# Mutations at the interface of a minibinder designed against bacterial gluconokinase

The target was a bacterial gluconokinase, an enzyme that uses ATP to phosphorylate gluconate.

Target sequence: MPCKELKTRILVVMGVSGSGKTTIGKALAEALGWSFIEGDQFHSKENVEKMANGVPLTDEDRAAWLDSLRKEIENHLTSGNTAVLACSALKADYREKLKVDNRVQFVFLNIPFGVAKERVSNRKGHFMPASLLKSQFETLQQPEGDDSINVDAQQTPDLIVKEVVAKLQAE

The site consisted mainly of two stretches of helix and loop, V48 to R62 and R123 to T139, together with K91 and Y94. The binder was a 79-residue minibinder with three helices.

Starting binder sequence: QTIEELRRAFATASLKYFEAMSKKSAGEYDPEIAMSAIDAIGFLWQRLLDSGEMSEEELDRFFVEIEEDFYRRRLAAAQ

Predicted complex (target, then binder):
Amino acid sequence: MPCKELKTRILVVMGVSGSGKTTIGKALAEALGWSFIEGDQFHSKENVEKMANGVPLTDEDRAAWLDSLRKEIENHLTSGNTAVLACSALKADYREKLKVDNRVQFVFLNIPFGVAKERVSNRKGHFMPASLLKSQFETLQQPEGDDSINVDAQQTPDLIVKEVVAKLQAE
Amino acid sequence: QTIEELRRAFATASLKYFEAMSKKSAGEYDPEIAMSAIDAIGFLWQRLLDSGEMSEEELDRFFVEIEEDFYRRRLAAAQ
Repeated sequence: MPCKELKTRILVVMGVSGSGKTTIGKALAEALGWSFIEGDQFHSKENVEKMANGVPLTDEDRAAWLDSLRKEIENHLTSGNTAVLACSALKADYREKLKVDNRVQFVFLNIPFGVAKERVSNRKGHFMPASLLKSQFETLQQPEGDDSINVDAQQTPDLIVKEVVAKLQAE
Repeated sequence: QTIEELRRAFATASLKYFEAMSKKSAGEYDPEIAMSAIDAIGFLWQRLLDSGEMSEEELDRFFVEIEEDFYRRRLAAAQ
């Protein structure tokens, strides 16, 4: 229950594979009473078809996808709606594109490589070989300072949610 | 999409990843290409797993086989 209207209206949960973006994003949306958006569902039919045929997306395809996500964020803000969005957002450019204004905040699910590797190795139904996971960490431009709410993703989901909600209320 | 088409697409995306990674030593590495390939690999992995035709262990072995074949052919071409 919000005691006071939060400054943040859109929360982007970001991180590498194995950090828990969807699990934590859904838990945050439930705790806040906000909608949950899976960023991957905003790929165009063309992008989905490319990936289904083993064709990696171009820079242009990704930019268009990020534009679609930005427009969805803008629509929520304009309509007075709130949402939690799960999106890896590993590069600063991507985050800049999604940060429509100061009502958008990022949650970085921070996890060391070794812990992420152990988690993905122990999960059923999740594909992330060590080489692919390492490539994600090498691409990650970690947000600094006030650019995000940085949380230790080794905590339980309940503790992560409590920490994030407390920080949003302190803003 | 048939199981064989999905396997071929998975191999295609995996080869694009390994090709991008192989360019690091030549200073021609483009991390955007590598990350795009990873996204396609993950997408196809899930579809292959959901098909019920391949187990996680079979998919892991398939990925390793693609990697080994890529580097084996690369070594042979360098000789």

All structures and binding outcomes described here were predicted by computation, and none was measured. Each candidate was made by applying script-chosen mutations to the best design so far.

## Candidate 1: S36E

Binder S36, in helix 2, lay against target P56 and hydrogen-bonded to R62 and the backbone of L57. The prediction was that, if S36E were made, binding would be severely compromised. The variant could not be placed reliably on the target and was discarded. Although glutamate can pair with arginine, it may have been too long for a position so close to the target backbone.

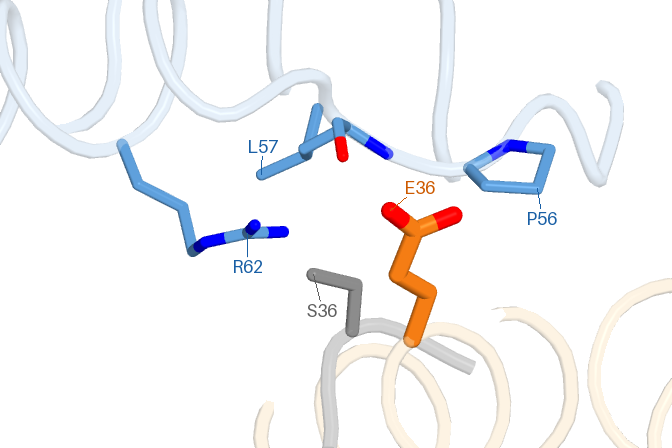
S36E beside target P56, L57 and R62, with the old side chain in gray, the new one in orange and target residues in blue. These views use one predicted model apiece and draw its polar contacts as dashes; only those that persist from model to model count as bonds in the text.

## Candidate 2: K16Y and F43Y

Binder K16, in helix 1, rested on target P56, while F43, in helix 2, covered target V48, M51 and A52. Where both became tyrosine, predicted affinity slipped, and the pair was not kept. No dependable bound structure emerged. Burying a hydroxyl against the nonpolar patch at position 43 could have been costly, but the two effects were not separated.

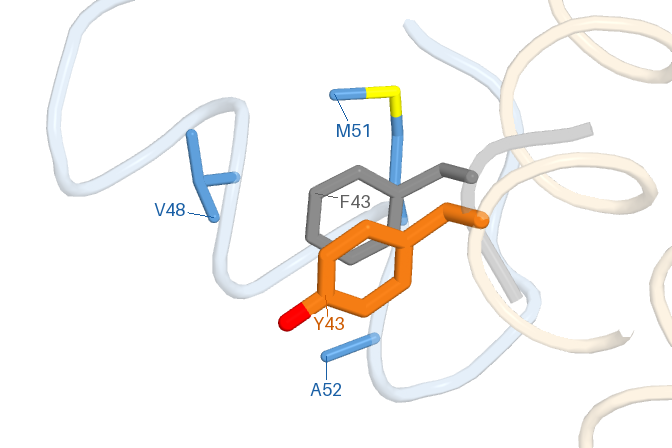
F43Y with target V48, M51 and A52.

## Candidate 3: A9R and S36D

Binder A9, in helix 1, touched target N53, and S36 engaged target P56, L57 and R62. Computed against the best design so far, A9R with S36D was strongly negative for binding and was dropped. The binder's position became uncertain. The resemblance to S36E suggested that position 36 tolerated a carboxylate poorly, although the bulky R9 may also have contributed.

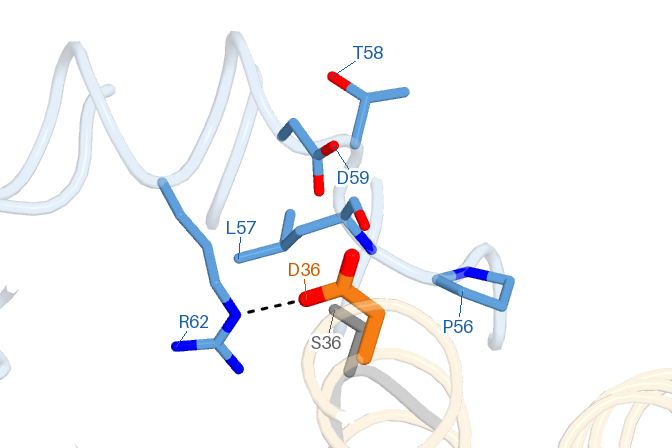
S36D with target P56, L57, T58, D59 and R62.

## Candidate 4: E32K and F43Y

Binder E32, in helix 2, formed salt bridges with target R62 and K91 and a hydrogen bond with Y94, close to the like charge of D59. Binder F43 lay on target V48, M51 and A52. The E32K/F43Y variant was predicted to bind the target worse and was set aside. Its contacts could not be assigned with confidence. Lysine may have been repelled by the two basic residues, but F43Y could equally have explained the loss.

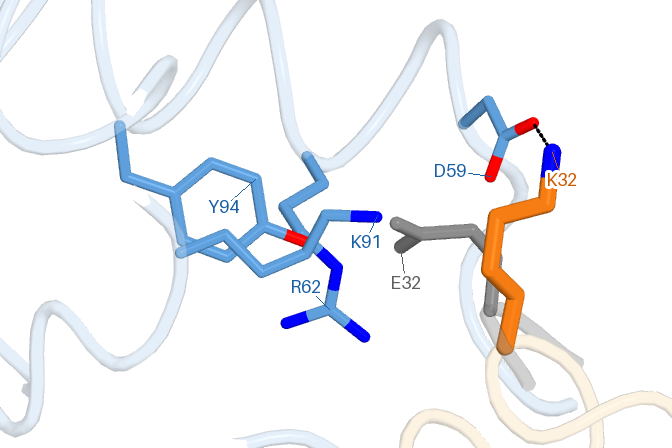
E32K with target D59, R62, K91 and Y94.

## Candidate 5: R47E

Binder R47, in helix 2, only grazed target V48 and A52. If R47E went ahead, the starting design was expected to remain the better binder, so arginine stayed. The model gave no reliable arrangement for the variant, and the marginal contacts of R47 did not explain the cost of reversing its charge.

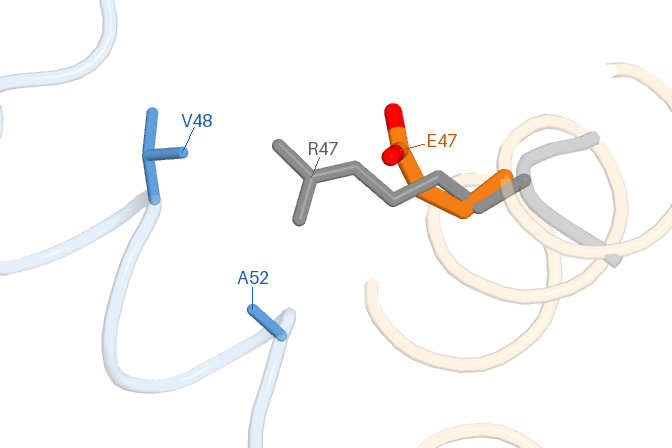
R47E with target V48 and A52.

## Candidate 6: Y17W and A40R

Binder Y17, in helix 1, contacted target L132 and hydrogen-bonded to S135 and the backbone of S131. Binder A40, in helix 2, sat against target M51. If Y17W and A40R were made, modelled binding would be greatly weakened, and neither was retained. The complex was poorly defined. Tryptophan lacks the tyrosine hydroxyl, and arginine adds bulk and charge to a nonpolar contact, so either could have been responsible.

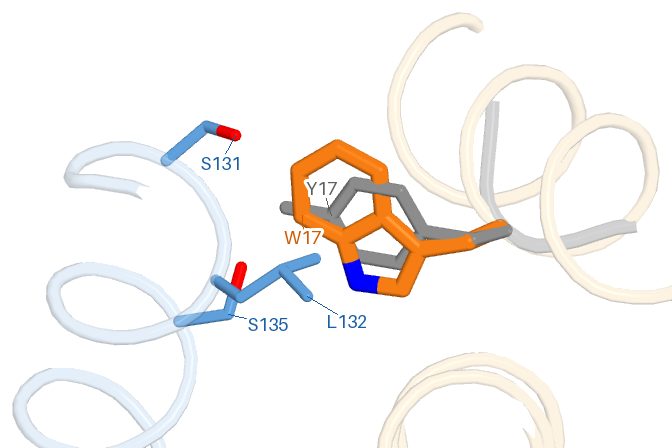
Y17W, with the variant laid onto the earlier design's pose, beside target S131, L132 and S135.

## Candidate 7: F63Y

Binder F63, in helix 3, nestled against target F127, P129 and L132. Where F63Y was made, computed affinity fell, and phenylalanine was kept. No trustworthy binding mode was found. Because the only addition was a hydroxyl, the likely cause was a polar group left without a partner in hydrophobic surroundings.

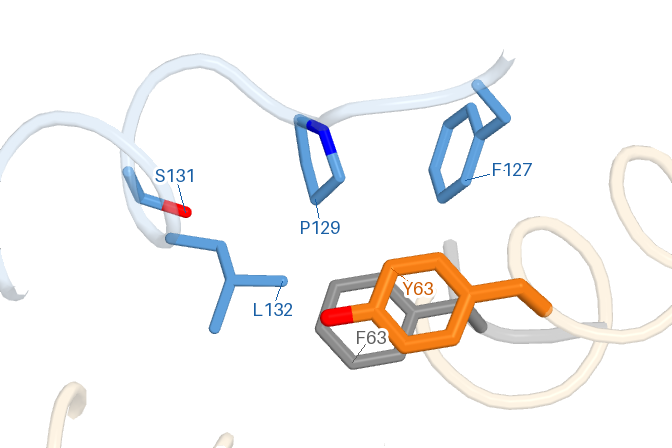
F63Y with target F127, P129, S131 and L132.

## Candidate 8: E56D

Binder E56, in helix 3, lay along target K124 and hydrogen-bonded to the backbone of G125. Computed against the best design so far, E56D was strongly positive for binding and was carried forward.

D56 gave up both contacts and met target F127 instead. That ring also gained binder D60 as a neighbor while losing binder F10, I41 and F63, and binder W45 picked up target P129. Removing one methylene while keeping the charge may have let this target loop settle more favorably against the binder.

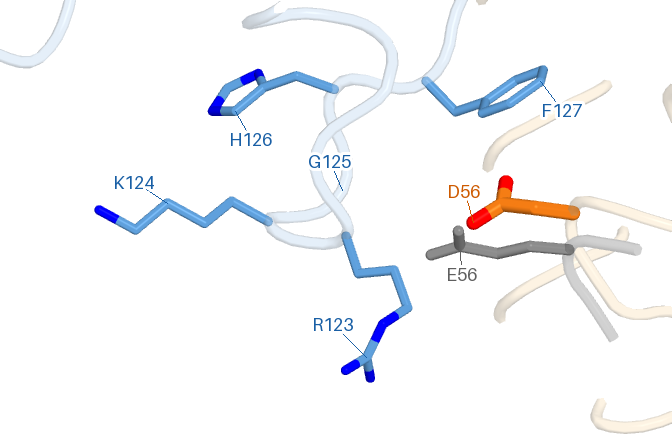
E56D with target R123, K124, G125, H126 and F127.

## Candidate 9: A37L and W45F

In binder helix 2, A37 scarcely reached target P56, whereas W45 rested against target F127 and P129. The A37L/W45F variant was predicted to bind much worse than the E56D design and was discarded. Its placement was unresolved. The smaller ring may have covered the target loop less well, or leucine may have crowded the space near P56.

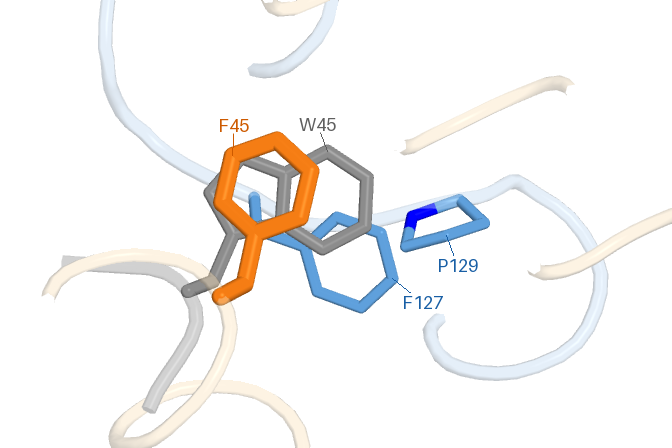
W45F with target F127 and P129.

## Candidate 10: R47Y

This mutation put an aromatic ring in place of binder R47, at the fringe of target V48 and A52. If R47Y went ahead, the E56D design was expected to remain by far the better binder, and it was retained. No credible interface was obtained. With R47E, this suggested that arginine had a role, perhaps electrostatic or within the binder, that its direct contacts did not reveal.

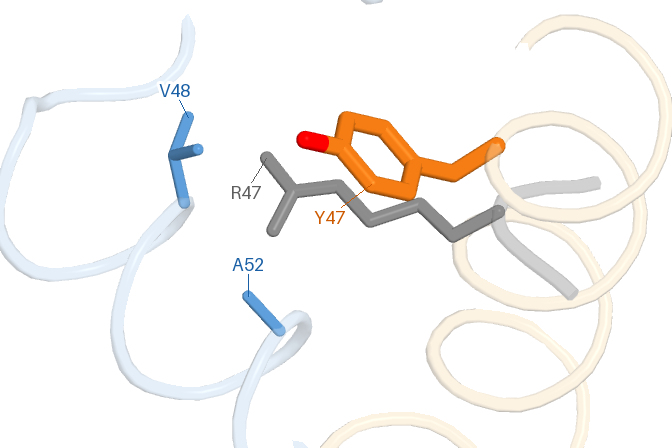
R47Y with target V48 and A52.

## Candidate 11: F43W and F63Y

Binder F43 covered target V48, M51 and A52, and binder F63 now touched target P129 and L132. If F43W and F63Y were made, predicted binding would be heavily compromised, so the pair was dropped. The variant had no well-defined bound position. F63Y had been unfavorable alone in the starting design, and the larger indole at position 43 may have added a steric penalty.

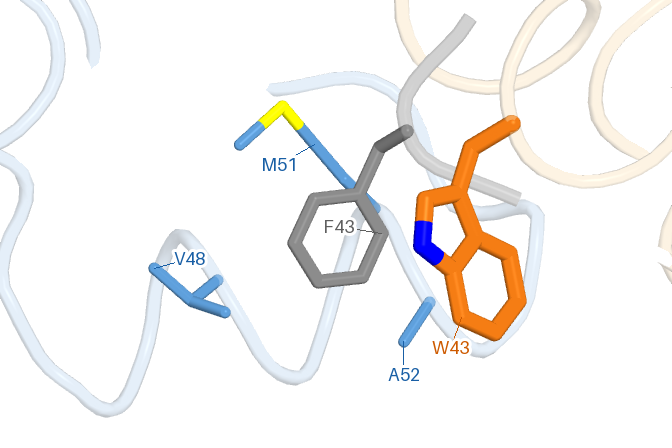
F43W with target V48, M51 and A52.

## Candidate 12: I38V

Binder I38, in helix 2, leaned on target L132. Where I38V was made, predicted affinity climbed, and the mutation joined E56D in the best design so far.

V38 kept the contact with L132. Binder M35 gained a contact with target S135, and binder L44 replaced A40 against target M51. Valine is also nonpolar and β-branched but one carbon smaller, which may have allowed helix 2 to seat more comfortably.

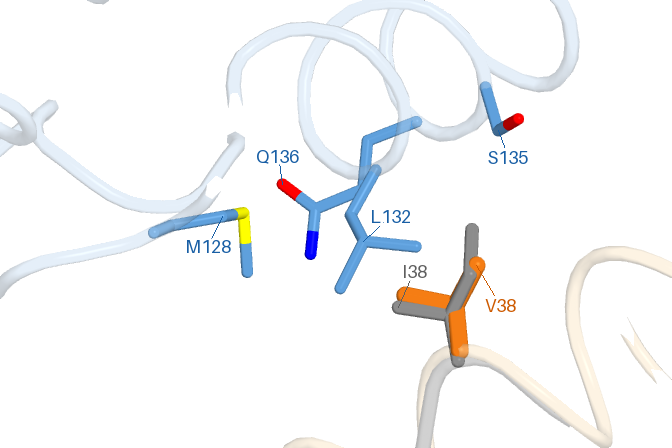
I38V with target M128, L132, S135 and Q136.

## Candidate 13: E32S and D39N

Binder E32 paired with target R62 and K91 near D59, while binder D39, also in helix 2, only brushed target M51. Computed against the best design so far, E32S with D39N was strongly negative for binding and was not adopted.

S32 hardly reached the three charged target residues, and N39 remained marginal to M51. Either the shorter reach at position 32 or the removal of two negative charges could have caused the loss.

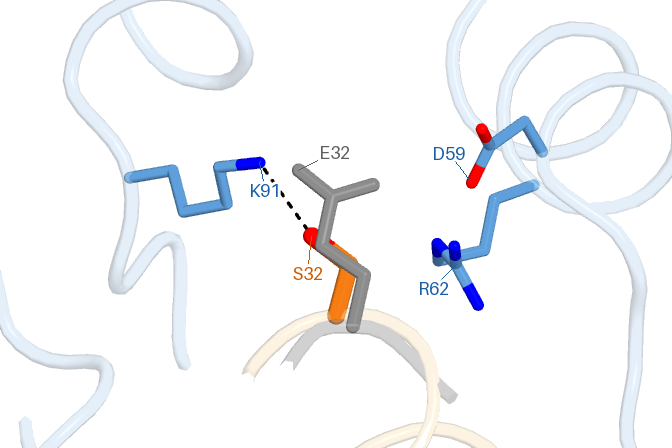
E32S with target D59, R62 and K91.

## Candidate 14: K16Y and S36G

Binder K16 and S36 both touched target P56, and S36 also hydrogen-bonded to target R62 and the L57 backbone. The K16Y/S36G variant was predicted to bind the target better, and both mutations were carried forward.

Y16 lay on P56, while G36 made almost no contact. Binder A13 gained a backbone-to-backbone hydrogen bond with target G54, and binder M35 exchanged target S135 for R62. Binder E32 moved against target D59 and lost both salt bridges. Removing the serine side chain may have let the target loop approach helix 1, and aromatic rings often stack well on proline. Neither mutation was tested alone, however, and K16Y had also been part of an unfavorable pair with F43Y.

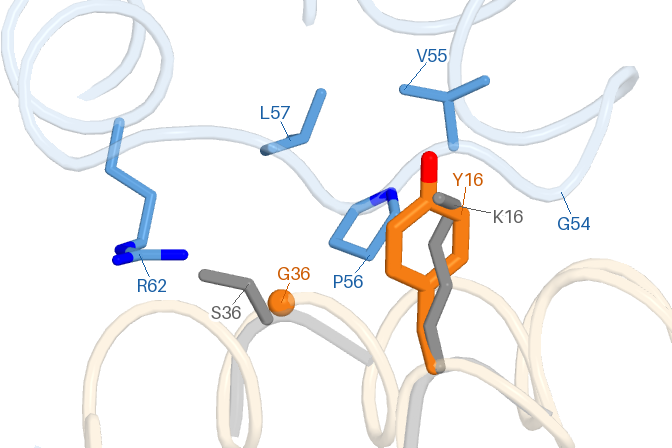
S36G and K16Y with target G54, V55, P56, L57 and R62.

## Candidate 15: A13I

Binder A13, in helix 1, sat against target G54, with a hydrogen bond joining their backbones. If A13I went ahead, the best design so far was expected to remain the better binder, so alanine stayed.

I13 touched target G54 and P56 but lacked the hydrogen bond. Binder T12 lost target G54, and binder M35 lost target R62 and Y94. The E32 salt bridges returned and binder G36 formed a backbone hydrogen bond with target L57, apparently without compensating. The branched side chain probably pushed the loop away from helix 1.

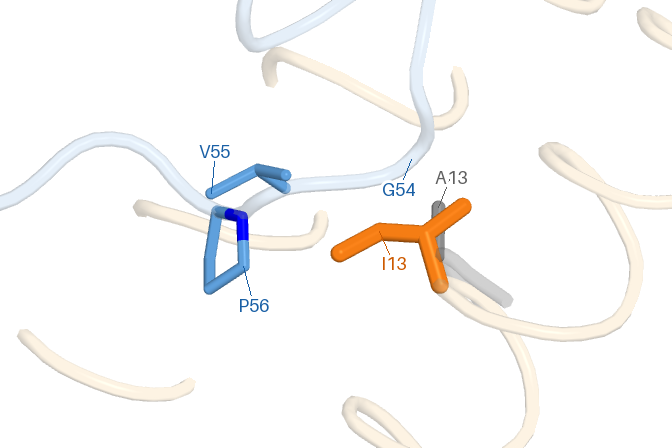
A13I with target G54, V55 and P56.

## Candidate 16: K24A and E32Y

Binder K24, in helix 1, formed a salt bridge with target E138. Binder E32 lay against target T58 and D59, hydrogen-bonding to the D59 backbone despite their like charges. If K24A and E32Y were made, modelled binding would be severely compromised, and both were rejected.

A24 had no persistent target contact. Y32 touched target D59 and K91 and made a hydrogen bond to R62 involving backbone atoms. The lost salt bridge and the altered fit at position 32 were both plausible causes.

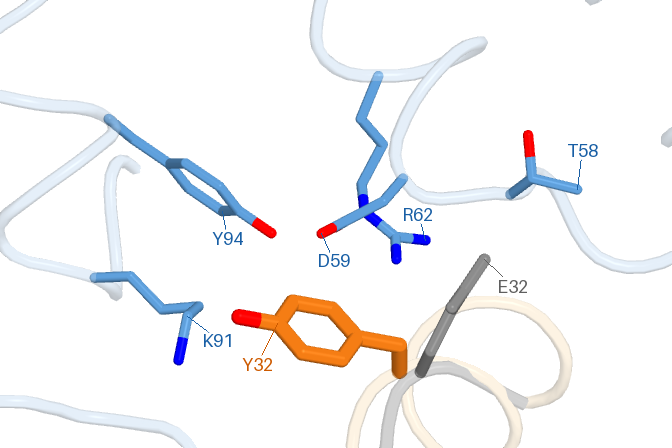
E32Y with target T58, D59, R62, K91 and Y94.

## Final design: K16Y, S36G, I38V and E56D

Candidate 14 was the best design overall. It was predicted to bind far better than the starting design, with a confidently modelled interface.

Final binder sequence: QTIEELRRAFATASLYYFEAMSKKSAGEYDPEIAMGAVDAIGFLWQRLLDSGEMSDEELDRFFVEIEEDFYRRRLAAAQ

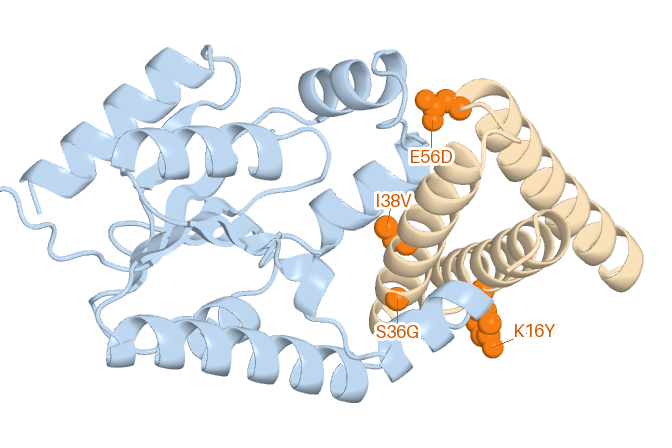
The final complex, with the target in pale blue, the binder in pale orange and the side chains that differ from the start as orange spheres.

## What the predictions favored

Along target G54 to L57, the predictions favored small binder residues, A13 and G36, with Y16 resting on target P56. The support for G36 and Y16 applied only to the pair. Nonpolar side chains carried much of the remaining interface: binder A40, F43 and L44 on target V48, M51 and A52, and binder V38, I41, W45 and F63 on target F127, P129 and L132. The two gains traceable to single mutations, E56D and I38V, each shortened a side chain while preserving its chemistry.

The favored polar contacts included binder Y17 with target S131 and S135, K24 with target E138, and E32 with the target D59 backbone. Every candidate that replaced one of these binder residues fared worse, though always with a second mutation present. The E32 salt bridges themselves appeared dispensable.

The predictions argued most directly against glutamate at binder position 36, isoleucine at 13, tyrosine at 63, and glutamate or tyrosine in place of R47. Paired mutations gave more tentative grounds to avoid aspartate at 36, bulky residues at 9, 37 and 40, a larger or more polar ring at 43, and a smaller ring at 45.